The target is a bacterial nucleotidyltransferase family protein.

Target sequence: MKKDIDQILKTLQNLIPTLKEKYEISSIEVFRSYVNNLQKKNSDLDLLVTFKRTPGLLKYIKLENFLSDSLGIKVDLVMKNSIKPRFRESILSNTIPV

Starting binder sequence: SSKERRELKPIFRELLVLLMEEVAGNGVDKKELRRAVEKFMSAARPLLAAKPDDFDELAESLSAVRSASDSETKNENQIQFYQIFKKYFKF

Folding the sequences together gives this model.
């Protein structure tokens, strides 16, 4: 089943208090295929994230799983600062902030 | 092959555990960590043989984890290594 971007954004907006309090997220944005309705039926949801302070790997994986469970879509959680400079303009020019 | 990809996942998990324990200060055996790195690299290399730039990216990300000195940089580099692995192997 293909999820609508508006439903995804609404769910993410409802999660923001938890994301900020428990996971210390500063920002979260949708990017890649879901932004332009290019997603295939089973496409992963790509999310860009920043943190107030970078979590340990276990907490990061738990956050990724929490988002996947909450949205019912496999989430690929990517740190914004991990994007290589040569790709940053094209990726960051086509995101939807939550 | 699909068998080789399946066998890489537990090797990757073992390596991640050792890397996380090192950041936690739990006294990781240096020889065990080096063997886990070598085992991972030996298993991953043939799966990316047709894409040497992709293997180089994976190898560089692991090297960055091992060279970082402060805990925040180690956390960032471990997360990056994890994400690069998932990009190539669908973990």
């Amino acid at each position: 089943m293909k999820k609508d971007i508006d439903q995804i954004l609404k769910t993410l907006q409802n999660l923001i208090p938890t994301l900020k309090e428990k996971y210390e997220i500063s920002s979260i944005e949708v990017f890649r295929s879901y932004v332009n309705n290019l997603q295939k039926k089973n496409s992963d949801l790509d999310l860009l994230v920043t943190f107030k302070r970078t979590p340990g790997l276990l907490k990061y994986i738990k956050l990724e799983n929490f988002l996947s469970d909450s949205l019912g879509i496999k989430v690929d959680l990517v740190m914004k600062n991990s994007i290589k400079p040569r790709f940053r303009e094209s990726i960051l020019s086509n995101t939807i902030p939550v | 092959s699909s068998k080789e990809r399946r066998e890489l996942k537990p090797i990757f998990r073992e390596l991640l555990v050792l890397l996380m324990e090192e950041v936690a200060g739990n006294g990781v055996d240096k020889k065990e960590l080096r063997r886990a790195v070598e085992k991972f690299m030996s298993a991953a290399r043939p799966l990316l043989a047709a894409k040497p730039d992709d293997f180089d990216e994976l190898a560089e990300s692991l090297s960055a984890v091992r060279s970082a000195s402060d805990s925040e940089t180690k956390n960032e580099n471990q997360i990056q290594f994890y994400q690069i692995f998932k990009k190539y192997f669908k973990f």

All structures and effects on binding described here are computed predictions, not laboratory measurements.

Binder Glu72, on helix 4, rests against Thr54 in a target loop. Does Glu72Asp leave affinity intact? Yes, predicted affinity is about the same, and the starting design stays. The shorter aspartate leaves Thr54 and only grazes target Arg53, so that packing alone seems to be worth little.

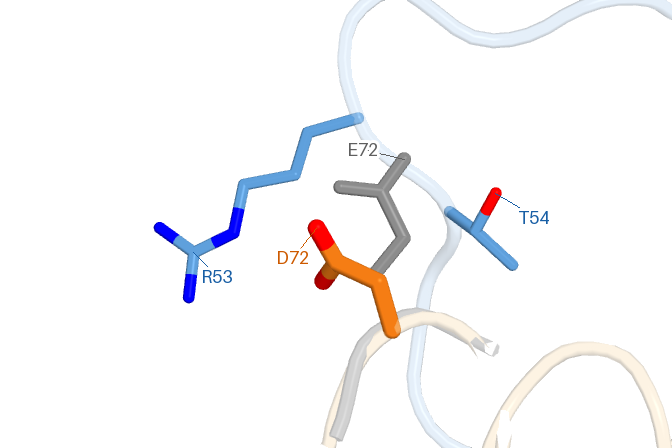
Glu72Asp, with the old side chain gray, the new one orange, and target Arg53 and Thr54 blue. Here and below, any dashes link polar atoms that lie close in one sampled model; the description keeps to bonds found in a majority of the models.

Binder Glu76, a turn further along, hydrogen-bonds to target Thr54 and lies against Thr54 and Met79. How would a version differing only by Glu76Tyr compare? Its predicted affinity is higher, making it the best design so far. The tyrosine covers target Met79 and Ser82 and hydrogen-bonds to the Asn81 backbone, while binder Ile79 gains contact with target Pro55. An aromatic ring probably suits the greasy methionine better than a carboxylate does.

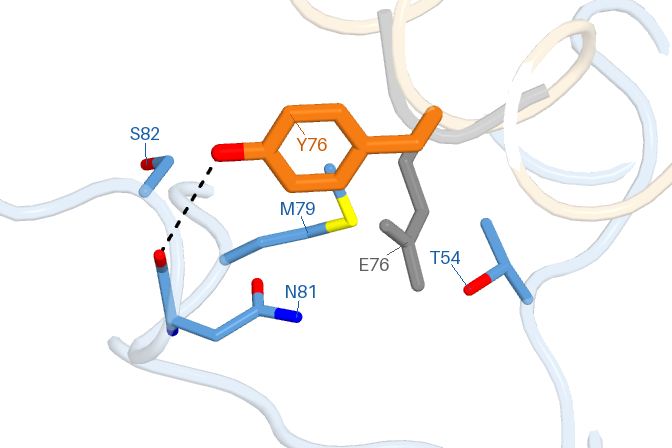
Glu76Tyr with target Thr54, Met79, Asn81 and Ser82.

Binder Glu72 now hydrogen-bonds to target Thr54's side chain and backbone, while Lys86, also on helix 4, forms a salt bridge with target Glu64. What affinity change is expected from Glu72Gly with Lys86Arg? A decrease, so neither is kept. Glycine loses Thr54, and arginine retains the bridge but approaches the target's positive Lys74. Either could be responsible.

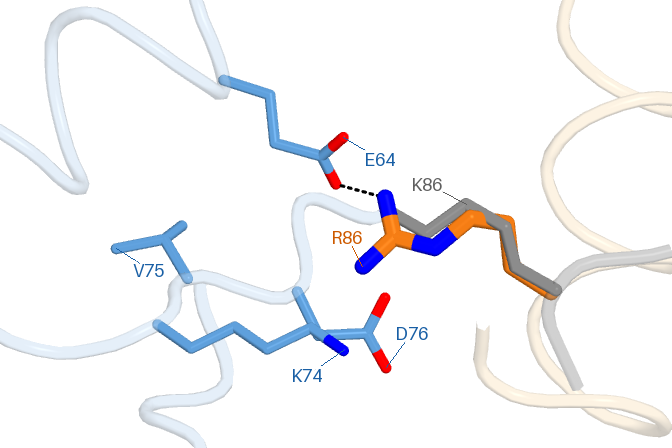
Lys86Arg with target Glu64, Lys74 and Asp76.

Binder Tyr76 covers target Met79 and Ser82, Ile79 nestles among target Pro55, Leu57, Tyr60 and Met79, and Lys90, in the binder's tail, grazes target Lys74. Does combining Tyr76Phe, Ile79Thr and Lys90Leu help, hurt or do neither? It hurts predicted binding greatly and is discarded. Phenylalanine still packs but cannot make the hydrogen bond, threonine loses target Pro55 and Leu57, and leucine finds no lasting partner. A polar threonine in a hydrophobic patch is a plausible, unisolated cause.

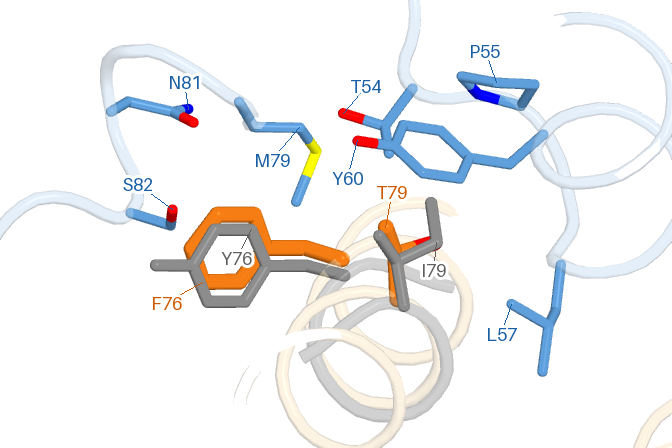
Ile79Thr and Tyr76Phe with target Pro55, Leu57, Tyr60, Met79 and Asn81.

Does Ile79Val alone, at that same hydrophobic patch, make a better binder than the best design so far? No, it is predicted to be poorer, and isoleucine stays. Valine keeps target Leu57, Tyr60 and Met79 but misses Pro55, suggesting that reach matters here as well as hydrophobicity.

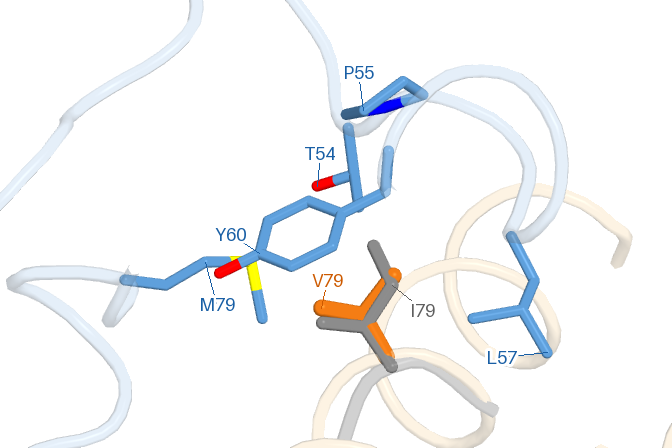
Ile79Val with target Pro55, Leu57, Tyr60 and Met79.

Binder Glu57, on helix 3, forms a salt bridge with target Lys84. How does Glu57Asn affect binding? It is predicted to roughly match the best design so far and is not adopted. The neutral asparagine only brushes Lys84, and the backbone of binder Phe91 gains a hydrogen bond to target Lys74. The bridge may be dispensable, or the new bond may compensate.

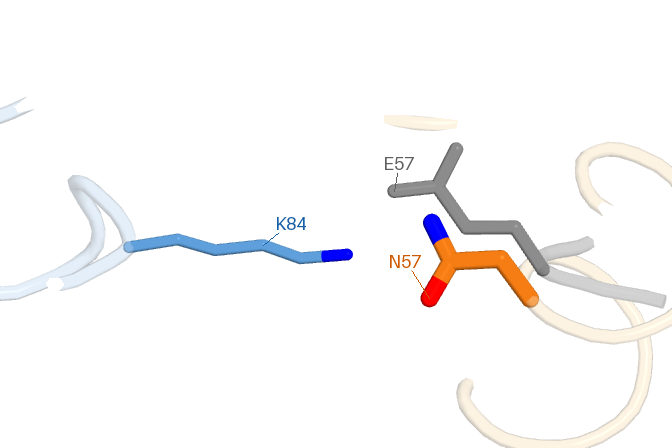
Glu57Asn with target Lys84.

Binder Glu72 holds target Thr54, whereas binder Lys90 hardly reaches target Lys74. Do Glu72Val and Lys90Tyr together leave affinity intact? No, predicted affinity drops sharply, and both are dropped. Neither new side chain engages the target, and binder Asn75 loses its hydrogen bond to the Thr54 backbone. Binder Phe91 again bonds to Lys74, but the loosened grip on the Thr54 loop probably matters more.

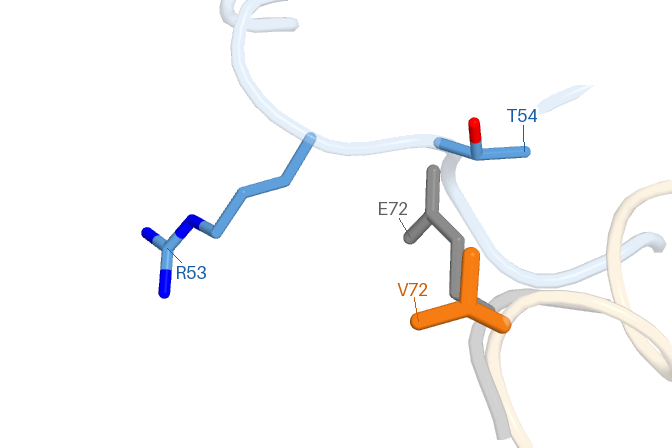
Glu72Val with target Arg53 and Thr54.

Imagine Glu72Tyr, Ile79Leu and Lys90Gly together, replacing the binder's Thr54 partner, its contact with the hydrophobic patch, and its tail lysine near target Lys74. How would affinity compare? It is predicted to be far lower, and the set is rejected. The binder cannot be placed reliably on the target, so no new contacts explain the result.

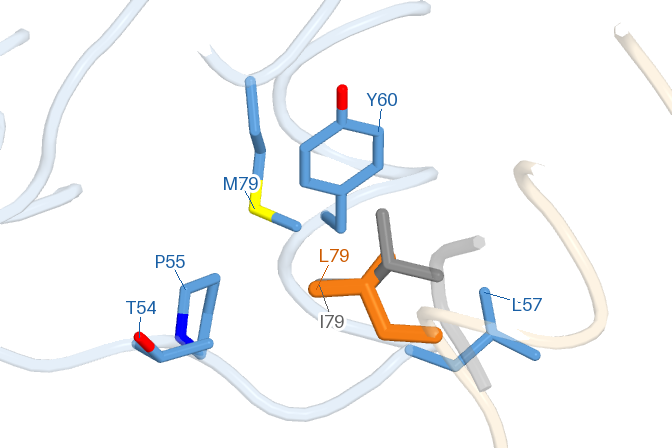
Ile79Leu with target Pro55, Leu57, Tyr60 and Met79.

Binder Asn75, on helix 4, bonds to the backbone of target Thr54 and lies along Pro55 and Gly56, beside the patch that binder Ile79 fills. What is expected from Asn75Gln with Ile79Phe? A large decrease in predicted affinity, so neither carries forward. No trustworthy arrangement of the complex emerges. Both replacements are larger and might crowd a snug site, though that is a guess.

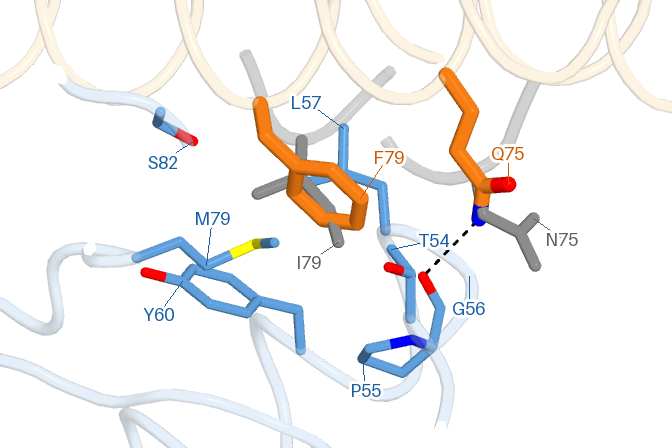
Ile79Phe and Asn75Gln with target Thr54, Pro55, Gly56, Leu57 and Met79.

Binder Glu57 and Lys86 pair with target Lys84 and Glu64, respectively. Is Glu57Asn with Lys86Arg helpful, harmful or neutral? It is about neutral for predicted binding and is not kept. Asparagine disengages, while arginine bridges target Glu64 and Asp76 despite nearby Lys74. Binder Phe91 gains its bond to Lys74, and binder Tyr76 loses its bond to target Asn81. Arginine appears tolerable, which points toward Glu72Gly as the liability in the third round.

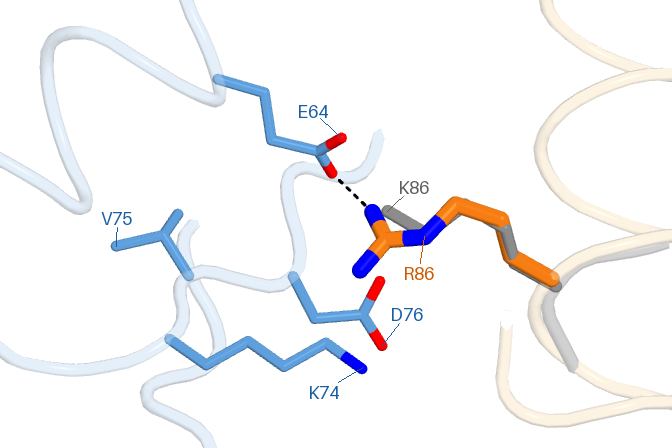
Lys86Arg with target Glu64, Lys74, Val75 and Asp76.

Binder Glu72 and Asn75 both hydrogen-bond to target Thr54. Is a version with Glu72Lys and Asn75Ser the better binder? No, it is modelled as poorer and set aside. Lysine makes no lasting contact, serine only skims target Pro55 and Gly56, and binder Tyr76 slips off target Ser82. A weaker hold on the loop is again the likely reason.

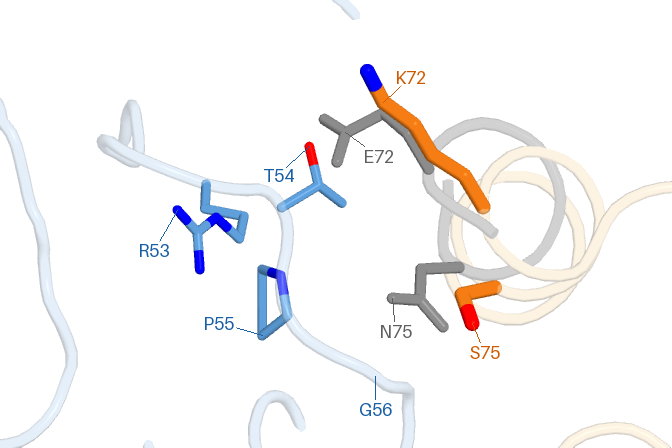
Asn75Ser and Glu72Lys with target Arg53, Thr54, Pro55 and Gly56.

Binder Leu16, on helix 1, touches target Leu57. On helix 4, Tyr82 lies against target Leu57, Tyr60 and Ile61 and hydrogen-bonds to Glu64, while binder Gln83 bonds to target Tyr60 and the Leu77 backbone. How does a variant with Leu16Phe, Tyr82Asn and Gln83Phe fare? It is predicted to bind far worse than the best design so far, which stands. Its placement is too uncertain to read contacts from. Losing the tyrosine ring could be costly, but the three changes cannot be separated.

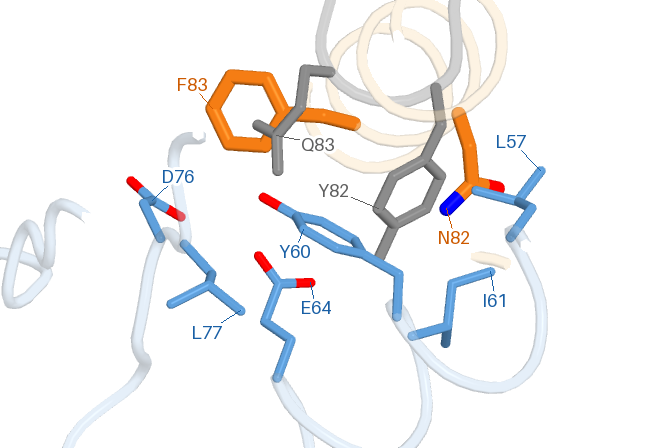
Gln83Phe and Tyr82Asn with target Leu57, Tyr60, Ile61, Glu64 and Leu77.

Binder Met20, on helix 1, touches target Leu57 and Leu58, and binder Gln83 still bonds to target Tyr60 and Leu77. Do Met20Ala and Gln83Arg leave affinity unchanged? No, predicted affinity increases, and both carry forward. Alanine keeps only Leu58. Arginine retains the Leu77 backbone bond, lies against target Val78 and forms a salt bridge with Asp76. These gains may outweigh the loss of binder Glu57's bridge and the hydrogen bonds from binder Asn75 and Tyr76, although neither change is tested alone.

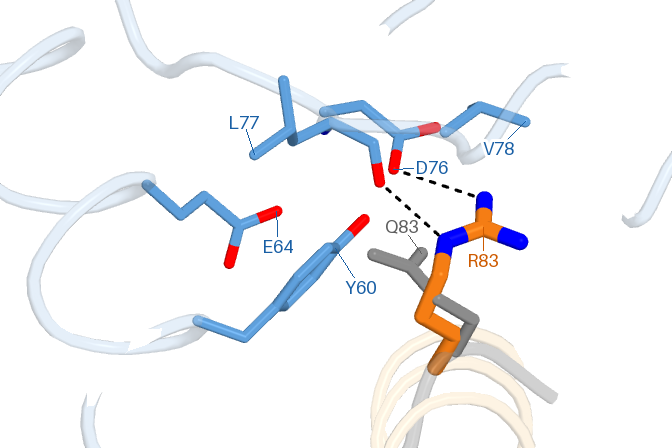
Gln83Arg with target Tyr60, Asp76, Leu77 and Val78.

Binder Ala20 touches target Leu58, Gln80 on helix 4 skims target Met79 and Ser82, and binder Lys86 pairs with target Glu64. How would a version with Ala20Ser, Gln80Gly and Lys86His compare? Its computed affinity is far lower, so it is discarded. Serine keeps Leu58, but glycine and histidine disengage. Binder Tyr82 loses target Tyr60, though binder Tyr76 regains its hydrogen bond. Mostly uncharged histidine is probably a poor partner for Glu64, and glycine may destabilize the helix.

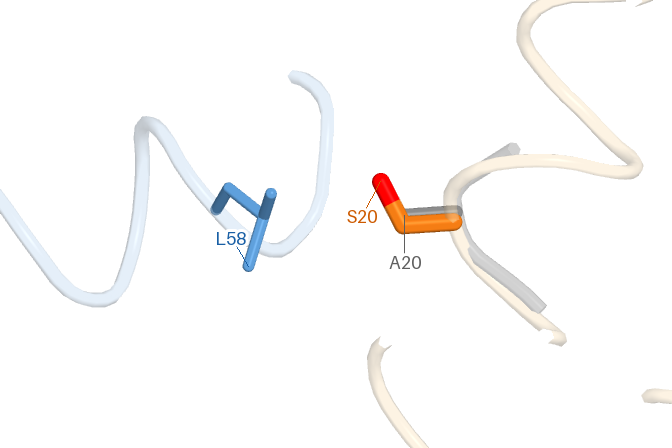
Ala20Ser with target Leu58.

Binder Lys30, on helix 2, and Lys51, in a loop, have no lasting contact with the target. What affinity change is expected from Lys30Gln with Lys51Arg? None to speak of, and the lysines stay. The replacements also find no partner, presumably because both positions lie outside the interface.

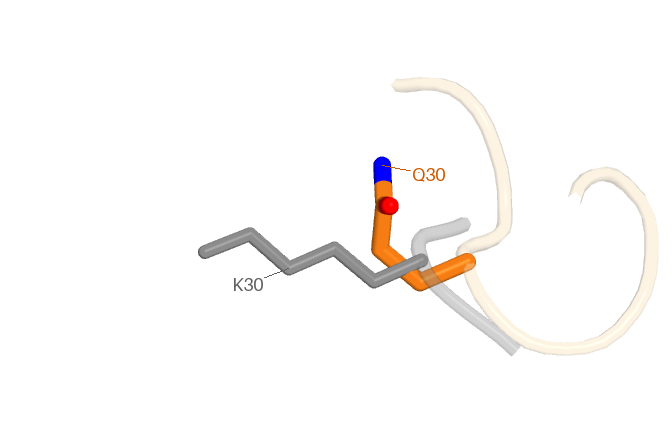
Lys30Gln, with no target residue near enough to draw.

Binder Gln78, on helix 4, leans on target Leu57, while Lys9 on helix 1 and Lys90 in the tail now sit clear of the target. Does combining Lys9Ile, Gln78Asn and Lys90Pro help, hurt or do neither? It helps predicted binding, and all three are kept. Asparagine still touches Leu57, and the other two remain unengaged, so the contacts do not explain the gain.

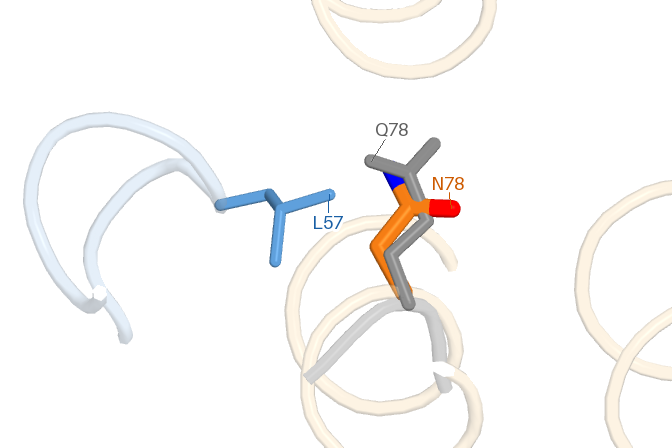
Gln78Asn with target Leu57.

The best design overall carries Lys9Ile, Met20Ala, Glu76Tyr, Gln78Asn, Gln83Arg and Lys90Pro. It is predicted to bind far better than the start, with a confidently modelled interface.

Final binder sequence: SSKERRELIPIFRELLVLLAEEVAGNGVDKKELRRAVEKFMSAARPLLAAKPDDFDELAESLSAVRSASDSETKNYNNIQFYRIFKKYFPF

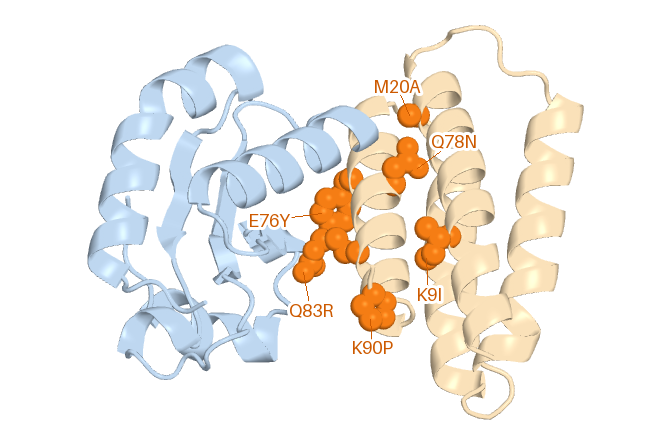
The whole final complex, with the target pale blue, the binder pale orange, and side chains that differ from the start as orange spheres.

The predictions favor a binder whose helix 4 carries the interface around a hydrophobic center. Isoleucine at 79 reaches target Pro55, Leu57, Tyr60 and Met79, tyrosine at 76 covers target Met79 and Ser82, and tyrosine at 82 lies against target Leu57, Tyr60 and Ile61. Binder Leu16, Ala20 and Asn78 add packing around target Leu57 and Leu58.

On either side, the predictions favor polar partners: glutamate at 72 and asparagine at 75 for the target's Thr54 loop, arginine at 83 for target Asp76, and a positive side chain at 86 for target Glu64. They disfavor shortening binder Ile79, and every combination that otherwise replaces it, removes the acid at 72, replaces Asn75 or Tyr82, or gives up the charge at 86 also fares worse. Binder positions 30, 51 and 57 appear more forgiving.